The target was the bacterial NADPH-dependent 7-cyano-7-deazaguanine reductase.

Target sequence: MDKDTLNKIKSLKLEYKSYPQKELLVAIPNPYPGREYEEEVITSEFTTLCPLNPGQPDFATLAIKYVPDKKLLELKSLKFYLTSYRTVEIFFEEATNRVLDDLVAVVKPKRMEIAAEWNIRGGMGTLIRATYSK

Starting nanobody (VHH), numbered sequentially along the chain: QVQLQESGGGLVQPGGSLRLSCSASGSIIENFMVGWYRQALGKQRELVANIDSDDIDVYIDSVKGRFTISRDNAKNMVYLQMNSLKPEDTAVYFCNAIELRKGRYDPGRAYWGQGTQVTVSS

Structure prediction before any mutation:
Amino acid sequence: MDKDTLNKIKSLKLEYKSYPQKELLVAIPNPYPGREYEEEVITSEFTTLCPLNPGQPDFATLAIKYVPDKKLLELKSLKFYLTSYRTVEIFFEEATNRVLDDLVAVVKPKRMEIAAEWNIRGGMGTLIRATYSK
Amino acid sequence: QVQLQESGGGLVQPGGSLRLSCSASGSIIENFMVGWYRQALGKQRELVANIDSDDIDVYIDSVKGRFTISRDNAKNMVYLQMNSLKPEDTAVYFCNAIELRKGRYDPGRAYWGQGTQVTVSS
């Protein structure tokens, strides 16, 4: 990991906006690029705002599962990126797919799946799976 | 169950400051996301700021740099320091707490205070 990457990670700062801040994401080198293995990162603290009632937060458990190529997700920057959704009015489907797109763009994995289990609304739970393959 | 009681609202001139307090009872708020929302007359309630169980705070753009959320887990208190107040900040301010249970925030365990009026007028 080079010095510029370390400095970026140490200086991460949220800039509370109406859109998620993909520029916060950092990728680090995969130490085993010739080995096919799967990594899964799970968080139940993902929070967005309901577009139909922005005074009401929405919550999801995200499972981010991927097969790395040359790069790995750096977890502090991932936490900051996901936290940047806390002030974003966004529907479940767009949030899940945008997380996939932003992570794929930064990490360029062999495969990735985002599984999002959203909070119950109107007696209905929503589970969304968004996938990418090279 | 958690009960929330706000205090510290009032009338203030533009440019002034207020500090809102939210007292929680019935449970320790250490494992909660806690926050402040506001509702101006004729508008929907909107997020102002919240702070999660790891003490990561976020703010909407209109209050950034002027408002500061904090919590005192030992006293079971949440605060909102409001500086450089503007007439646009006039609203009823509500304290909110959402329980983190087994690593998950549960909207069925969301609690709200009764609200405190903040009025900024020239």

Nothing here was measured: all structures and effects on binding came from computational prediction.

## Variant 1: V58Q

Binder V58, in CDR2, was replaced by glutamine. The valine had no identifiable partners, because the starting design could not be placed reliably on the target. The predicted association was weaker in the V58Q variant than in the starting design. Its placement was also uncertain, so no contact could explain the difference. The starting sequence remained the working design.

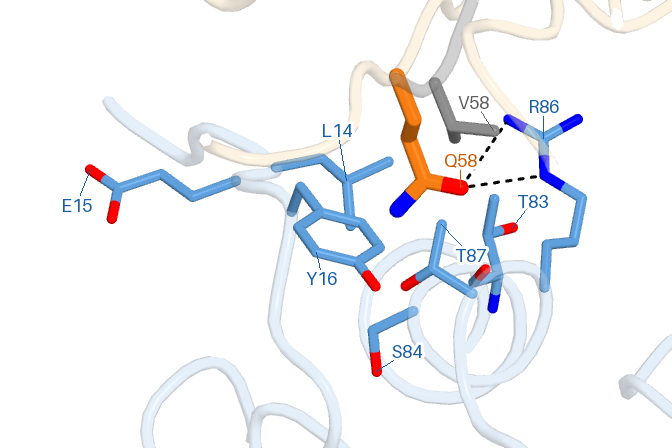
V58Q near target Y16, T83, R86 and T87, with the old side chain in gray, the new one in orange and target residues in blue. In every panel, a dashed line is a polar contact in that particular model; a bond that most other predictions lack is treated as absent in the text.

## Variant 2: D54W and V58E

Two CDR2 replacements were made together, D54W and V58E, at binder positions whose partners were still unknown. Their predicted effect was to weaken binding. The nanobody again found no dependable orientation, and the effects of the bulky tryptophan and the charged glutamate could not be separated. Neither was kept.

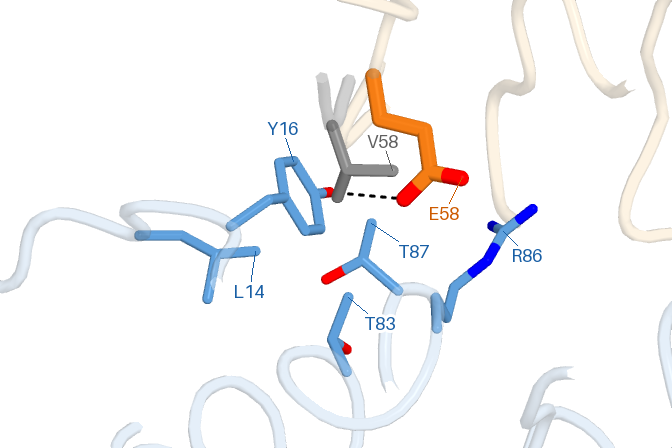
V58E near target L14, Y16, T83, R86 and T87.

## Variant 3: R104P

Binder R104, in CDR3, had no assignable contacts and was replaced by proline. With this replacement, the nanobody was predicted to bind far more strongly, and it settled into a defined position on the target. P104 itself only grazed target E117, too little to explain so large a change. Proline restricts the backbone, so it may have favored a CDR3 shape that fitted the surface, although removing the long, charged arginine could also have helped. This variant became the working design.

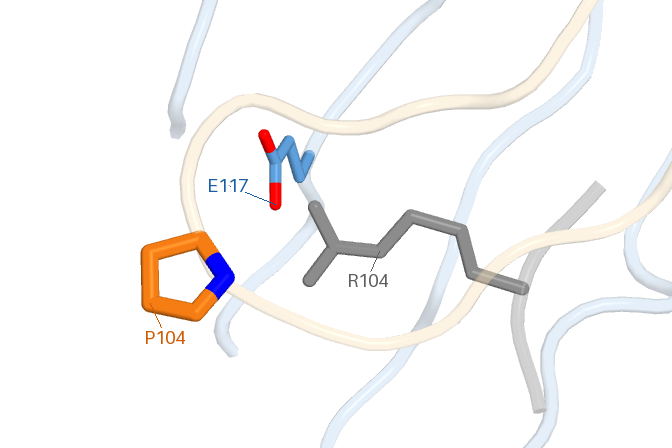
R104P near target E117, with the old binder overlaid on the new pose.

## Variant 4: R101K

Binder R101, in CDR3, lay at the edge of contact with target S44 and T61 and was replaced by lysine. The predicted verdict on R101K was neutral. The lysine brushed only T61, while binder framework residue L47 picked up a contact with target L49. Exchanging one flexible cation for another probably mattered little at such a loosely engaged position. The working design kept R101.

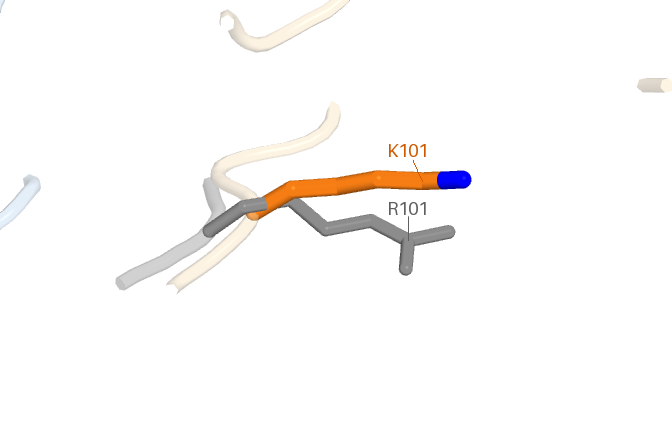
R101K, with no target residue close enough to be drawn.

## Variant 5: D52F and P107R

This variant combined D52F in CDR2 with P107R in CDR3. Binder D52 had formed salt bridges with K79 and R86 on a target helix, while also lying near the like-charged target E45. Binder P107 had rested against target W118, N119 and I120.

The modelled association was far weaker than in the working design, and the nanobody could no longer be placed reliably. Losing the salt bridges and disturbing the proline's contacts were both plausible causes, with no way to divide the blame. Both replacements were dropped.

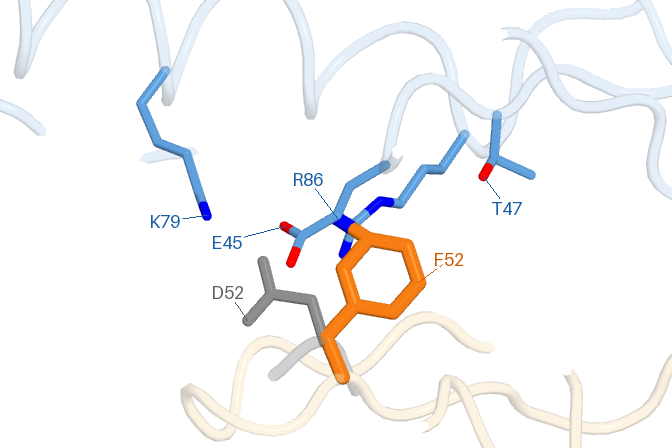
D52F near target E45, T47, K79 and R86.

## Variant 6: Y59F and G108Y

Y59F in CDR2 was paired with G108Y in CDR3. Binder Y59 had lightly touched target Y16 and T87, and binder G108 had just reached target F59. Together, the replacements were predicted to weaken binding.

The new phenylalanine kept the same faint contacts. Binder Y108 lay against target F59 and A60 and hydrogen-bonded to the T61 side chain and the backbone of S44, A60 and T61. Meanwhile, binder S53 lost a hydrogen bond to target E45, and binder L100 left target S44. The tyrosine may have made room for itself at the expense of the existing fit, though this pair did not isolate it. Neither replacement was kept.

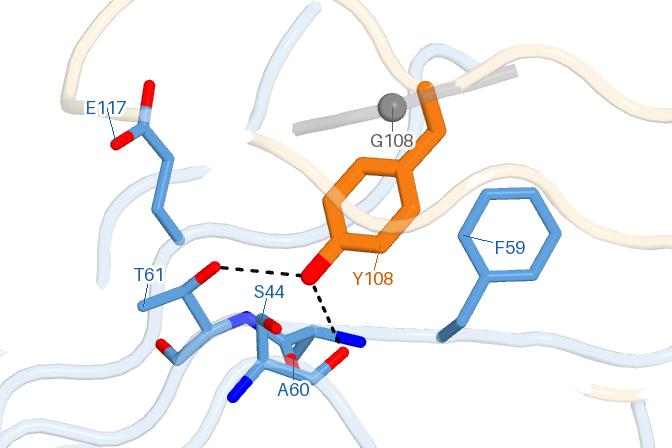
G108Y near target S44, F59, A60 and T61.

## Variant 7: N96G and I98L

Two CDR3 residues changed, through N96G and I98L. Binder N96 had skimmed target P57, and I98 had sat against the target strand residues P57 and F59. The edited nanobody was expected to bind less strongly.

Glycine made no lasting contact, while leucine kept both of isoleucine's partners. Binder L100 reached target F59, but binder framework residue R45 lost a hydrogen bond to the backbone of target G55. Added flexibility from glycine or leucine's different branching could each have loosened the loop's base. The working design was unchanged.

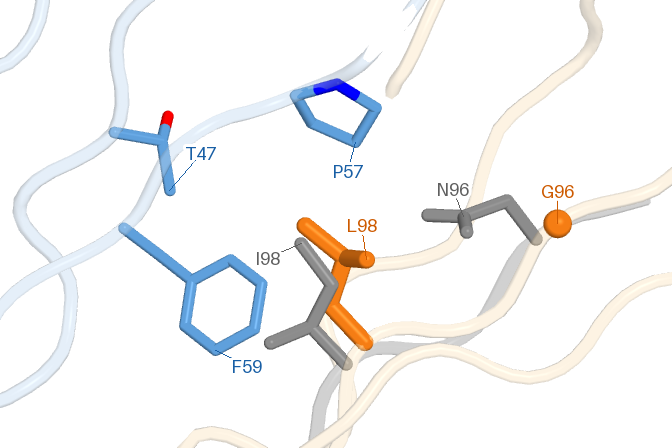
I98L and N96G near target T47, P57 and F59.

## Variant 8: R109V

Binder R109, in CDR3, had only marginal contact with target F59 and was replaced by valine. R109V was computed to be neutral for binding. Valine was just as peripheral, and a new backbone hydrogen bond from binder D57 to target Y16 brought no evident benefit. The arginine's charge and length appeared to contribute little here. The replacement was not carried forward.

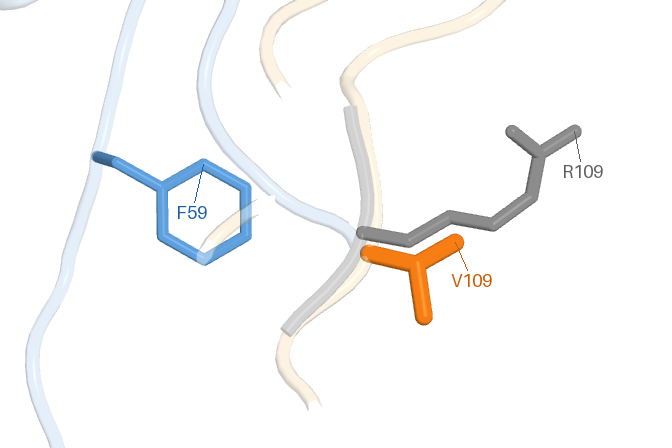
R109V near target F59.

## Variant 9: L100F

Binder L100, in CDR3, had rested against the target loop residues S44 and E45 and was replaced by phenylalanine. In the L100F variant, predicted binding was stronger than in the working design.

The ring kept both partners and also reached target F59. Binder D57 gained a backbone hydrogen bond to target Y16, while binder M33 and S53 lost their interactions with target E45. The broader aromatic side chain probably covered more of the nonpolar surface around F59, outweighing those losses. L100F joined the working design.

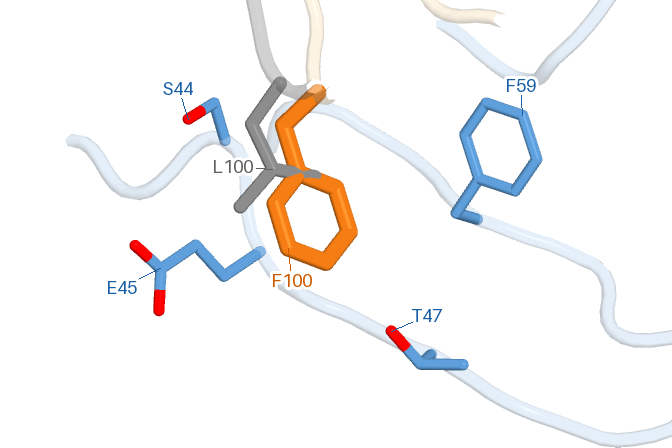
L100F near target S44, E45, T47 and F59.

## Variant 10: I56L and A110V

I56L in CDR2 was combined with A110V in CDR3. Binder I56 had contacted target K79 and made a backbone hydrogen bond to target R86, while binder A110 had hardly reached target F59. The pair was predicted to strengthen binding.

L56 kept those interactions and extended to target L14, F80 and T83, and V110 made firm contact with target F59. Binder D54 also moved clear of the like-charged target E45, though binder D57 lost its hydrogen bond to target Y16. Better hydrophobic filling at one or both sites was the likely reason, but neither replacement was tested alone. Both entered the working design.

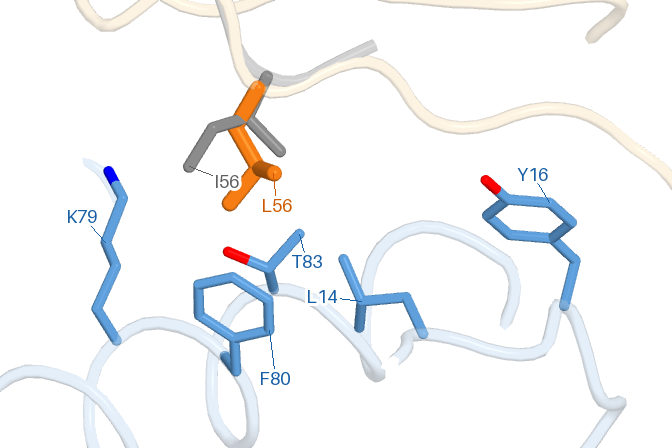
I56L near target L14, K79, F80 and T83.

## Variant 11: R101N

Binder R101, which by now lay against target E117 and formed a salt bridge with it, was replaced by asparagine. With R101N, the nanobody was expected to bind about as strongly. The asparagine touched target F59 and hydrogen-bonded to the backbone of E117. Either these contacts made up for the salt bridge or the bridge had been worth little. Together with the lysine result, this suggested a tolerant position. R101 stayed.

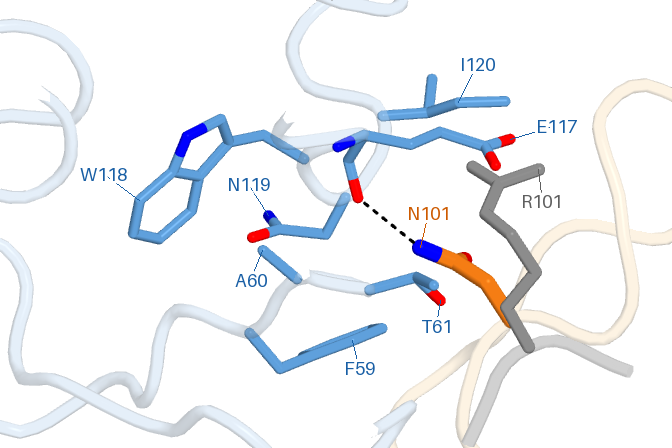
R101N near target F59, T61 and E117.

## Variant 12: G108Y

G108Y was now tried alone, with binder G108 still only grazing target F59. The predicted verdict was a loss in binding.

The tyrosine again met target F59 and hydrogen-bonded to T61 and the backbone of S44, A60 and T61. Despite some gains elsewhere, three CDR3 neighbors lost close contacts: binder F100 with target S44, R101 with target E117, and P107 with target I120. The ring apparently displaced the surrounding loop, and its hydrogen bonds did not repay that cost. Glycine was retained.

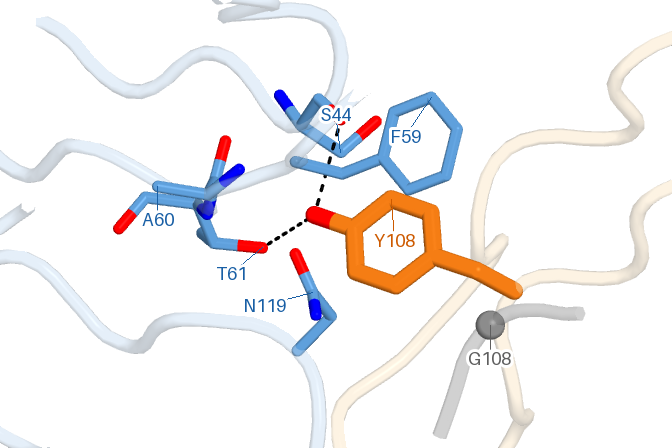
G108Y near target S44, F59, A60, T61 and N119.

## Variant 13: D52Y

Binder D52, the CDR2 aspartate bridging target K79 and R86 near E45, was replaced by tyrosine. Modelled binding was weaker in this variant than in the working design.

The tyrosine leaned on target E45 and made neither salt bridge. Binder D54 partly took over, pairing with target R86, but also came close to E45. Binder M33 lost target T47, and binder L56 lost target L14. As the earlier phenylalanine variant had suggested, an aromatic ring seemed a poor substitute for a small acid beside two positive charges. D52 was kept.

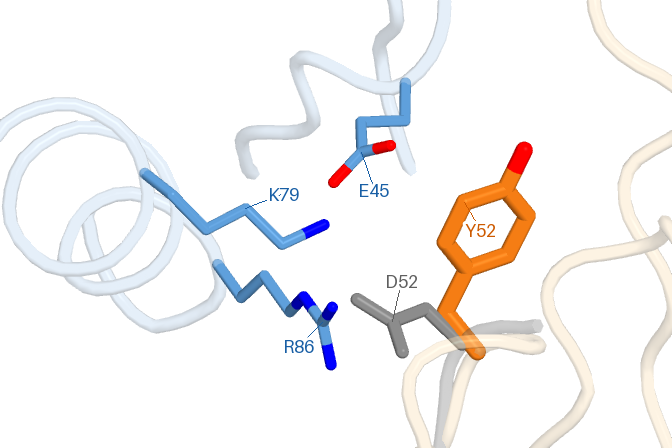
D52Y near target E45, K79 and R86.

## Variant 14: I98R

Binder I98, seated against target P57 and F59 at the base of CDR3, was replaced by arginine. The predicted effect was to weaken binding greatly.

The arginine still touched target F59 and hydrogen-bonded to the backbone of target S44, but it abandoned P57. Binder F100 lost target F59, binder P107 lost target I120, and binder R45 lost a hydrogen bond to target G55. A long, charged side chain probably disrupted a nonpolar cluster on which several contacts depended. The replacement was rejected.

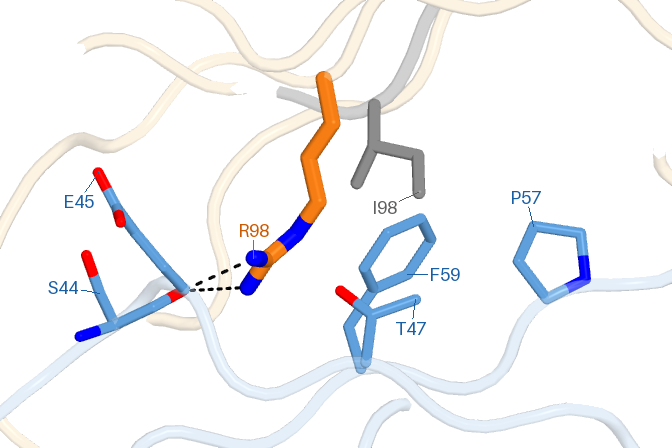
I98R near target S44, T47, P57 and F59.

## Variant 15: G108N

Binder G108, at the fringe of target F59, was replaced by asparagine. This nanobody was predicted to bind less strongly.

Asparagine made closer contact with F59, and binder D57, V58 and R101 each gained an interaction. However, binder R101 no longer lay against target E117, P107 left target I120, and framework W112 left target P57. Since a modest side chain disturbed the loop much as tyrosine had, the position probably needed glycine's small size or backbone freedom. G108 remained.

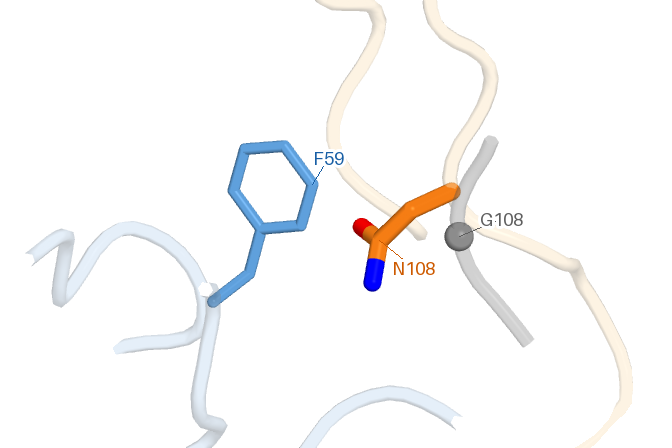
G108N near target F59.

## Variant 16: M33Y

Binder M33, in CDR1, had touched both target T47 and R86 and was replaced by tyrosine. M33Y came out as a predicted loss. The ring kept only T47, and binder framework residues Y37 and W112 both lost contact with target P57. Flexible methionine presumably fitted between the target's strand and helix in a way that a rigid ring could not. The working design kept M33.

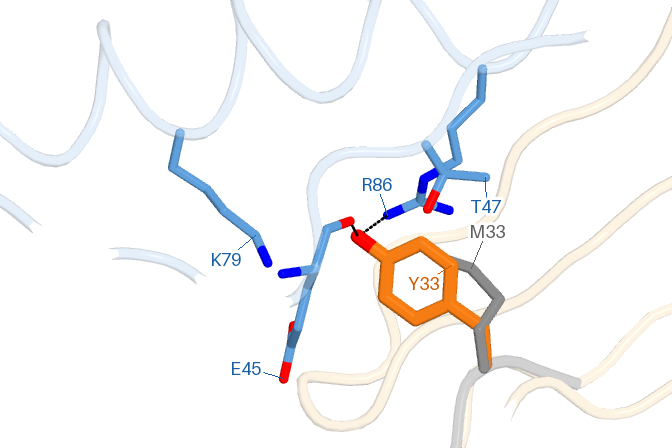
M33Y near target E45, T47, K79 and R86.

## Variant 17: M33S and G108R

M33S in CDR1 was combined with G108R in CDR3. Binder M33 had spanned target T47 and R86, and binder G108 had lightly brushed target F59. Predicted binding was far weaker than in the working design.

Serine scarcely reached R86. Arginine lay against target F59 and A60, with hydrogen bonds to T61 and the backbone of S44 and A60. Target R86 gained contacts with binder Y37 and N50 but lost its salt bridge to binder D52 and its hydrogen bond to binder L56. A gap at position 33 and crowding at 108 may both have contributed. Neither replacement was kept.

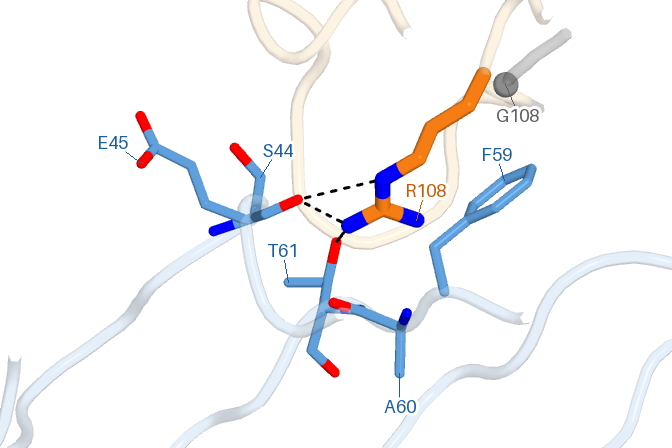
G108R near target S44, F59, A60 and T61.

## Variant 18: N50R and D52E

N50R and D52E were introduced together in CDR2. Binder N50 had hydrogen-bonded to target R86, and binder D52 had formed salt bridges with target K79 and R86. The pair was predicted to weaken binding sharply, and no reliable placement remained.

The new arginine could have repelled R86, and the longer glutamate could have misplaced the negative charge, but neither explanation could be checked against contacts. The working design stood.

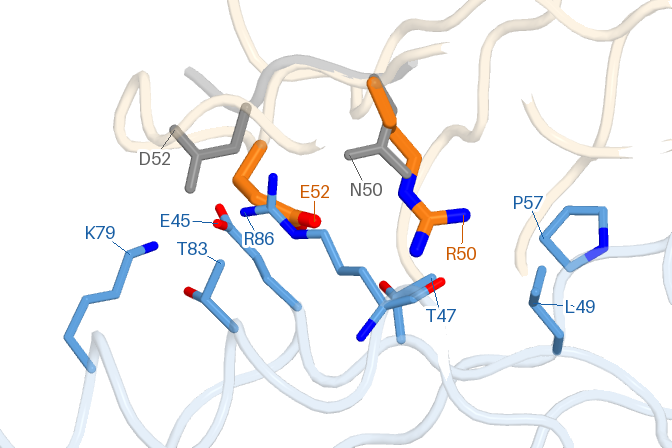
D52E and N50R near target E45, T47, K79 and R86, with the variant overlaid on the working design's pose.

## The resulting design

The best design carried I56L, L100F, R104P and A110V. It had a confidently modelled interface and was predicted to bind far more strongly than the starting nanobody.

Final sequence: QVQLQESGGGLVQPGGSLRLSCSASGSIIENFMVGWYRQALGKQRELVANIDSDDLDVYIDSVKGRFTISRDNAKNMVYLQMNSLKPEDTAVYFCNAIEFRKGPYDPGRVYWGQGTQVTVSS

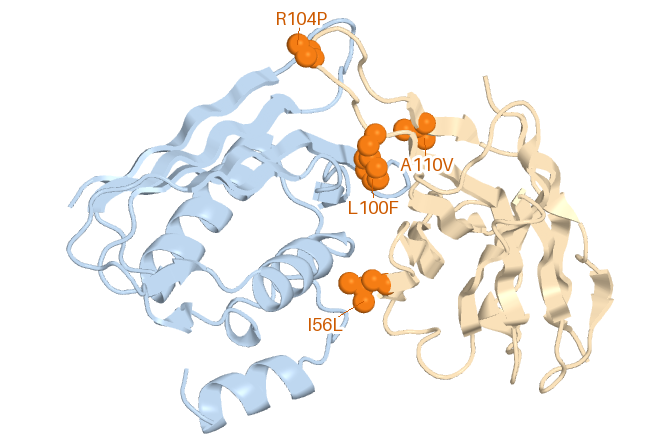
The final complex, with the target in pale blue, the binder in pale orange and side chains that differ from the start as orange spheres.

The predictions favored a binder that engaged two patches. At the target's P57 and F59 strand, they favored nonpolar side chains: binder I98, aromatic F100 and V110, supported by framework Y37 and W112, with framework R45 hydrogen-bonding to target G55. At the helix bearing target K79 and R86, they favored a short acid at binder 52, in company with N50, D54 and a flexible M33. Binder L56 covered the adjoining surface of target L14, F80 and T83, though its benefit was seen only together with V110.

CDR3 shape appeared to matter as well. The predictions favored proline at binder 104 and glycine at 108, while 101 and 109 tolerated the replacements tried without gain. They disfavored arginine at 98, aromatic rings at 33 or 52, and every side chain tried at 108, even those that added hydrogen bonds.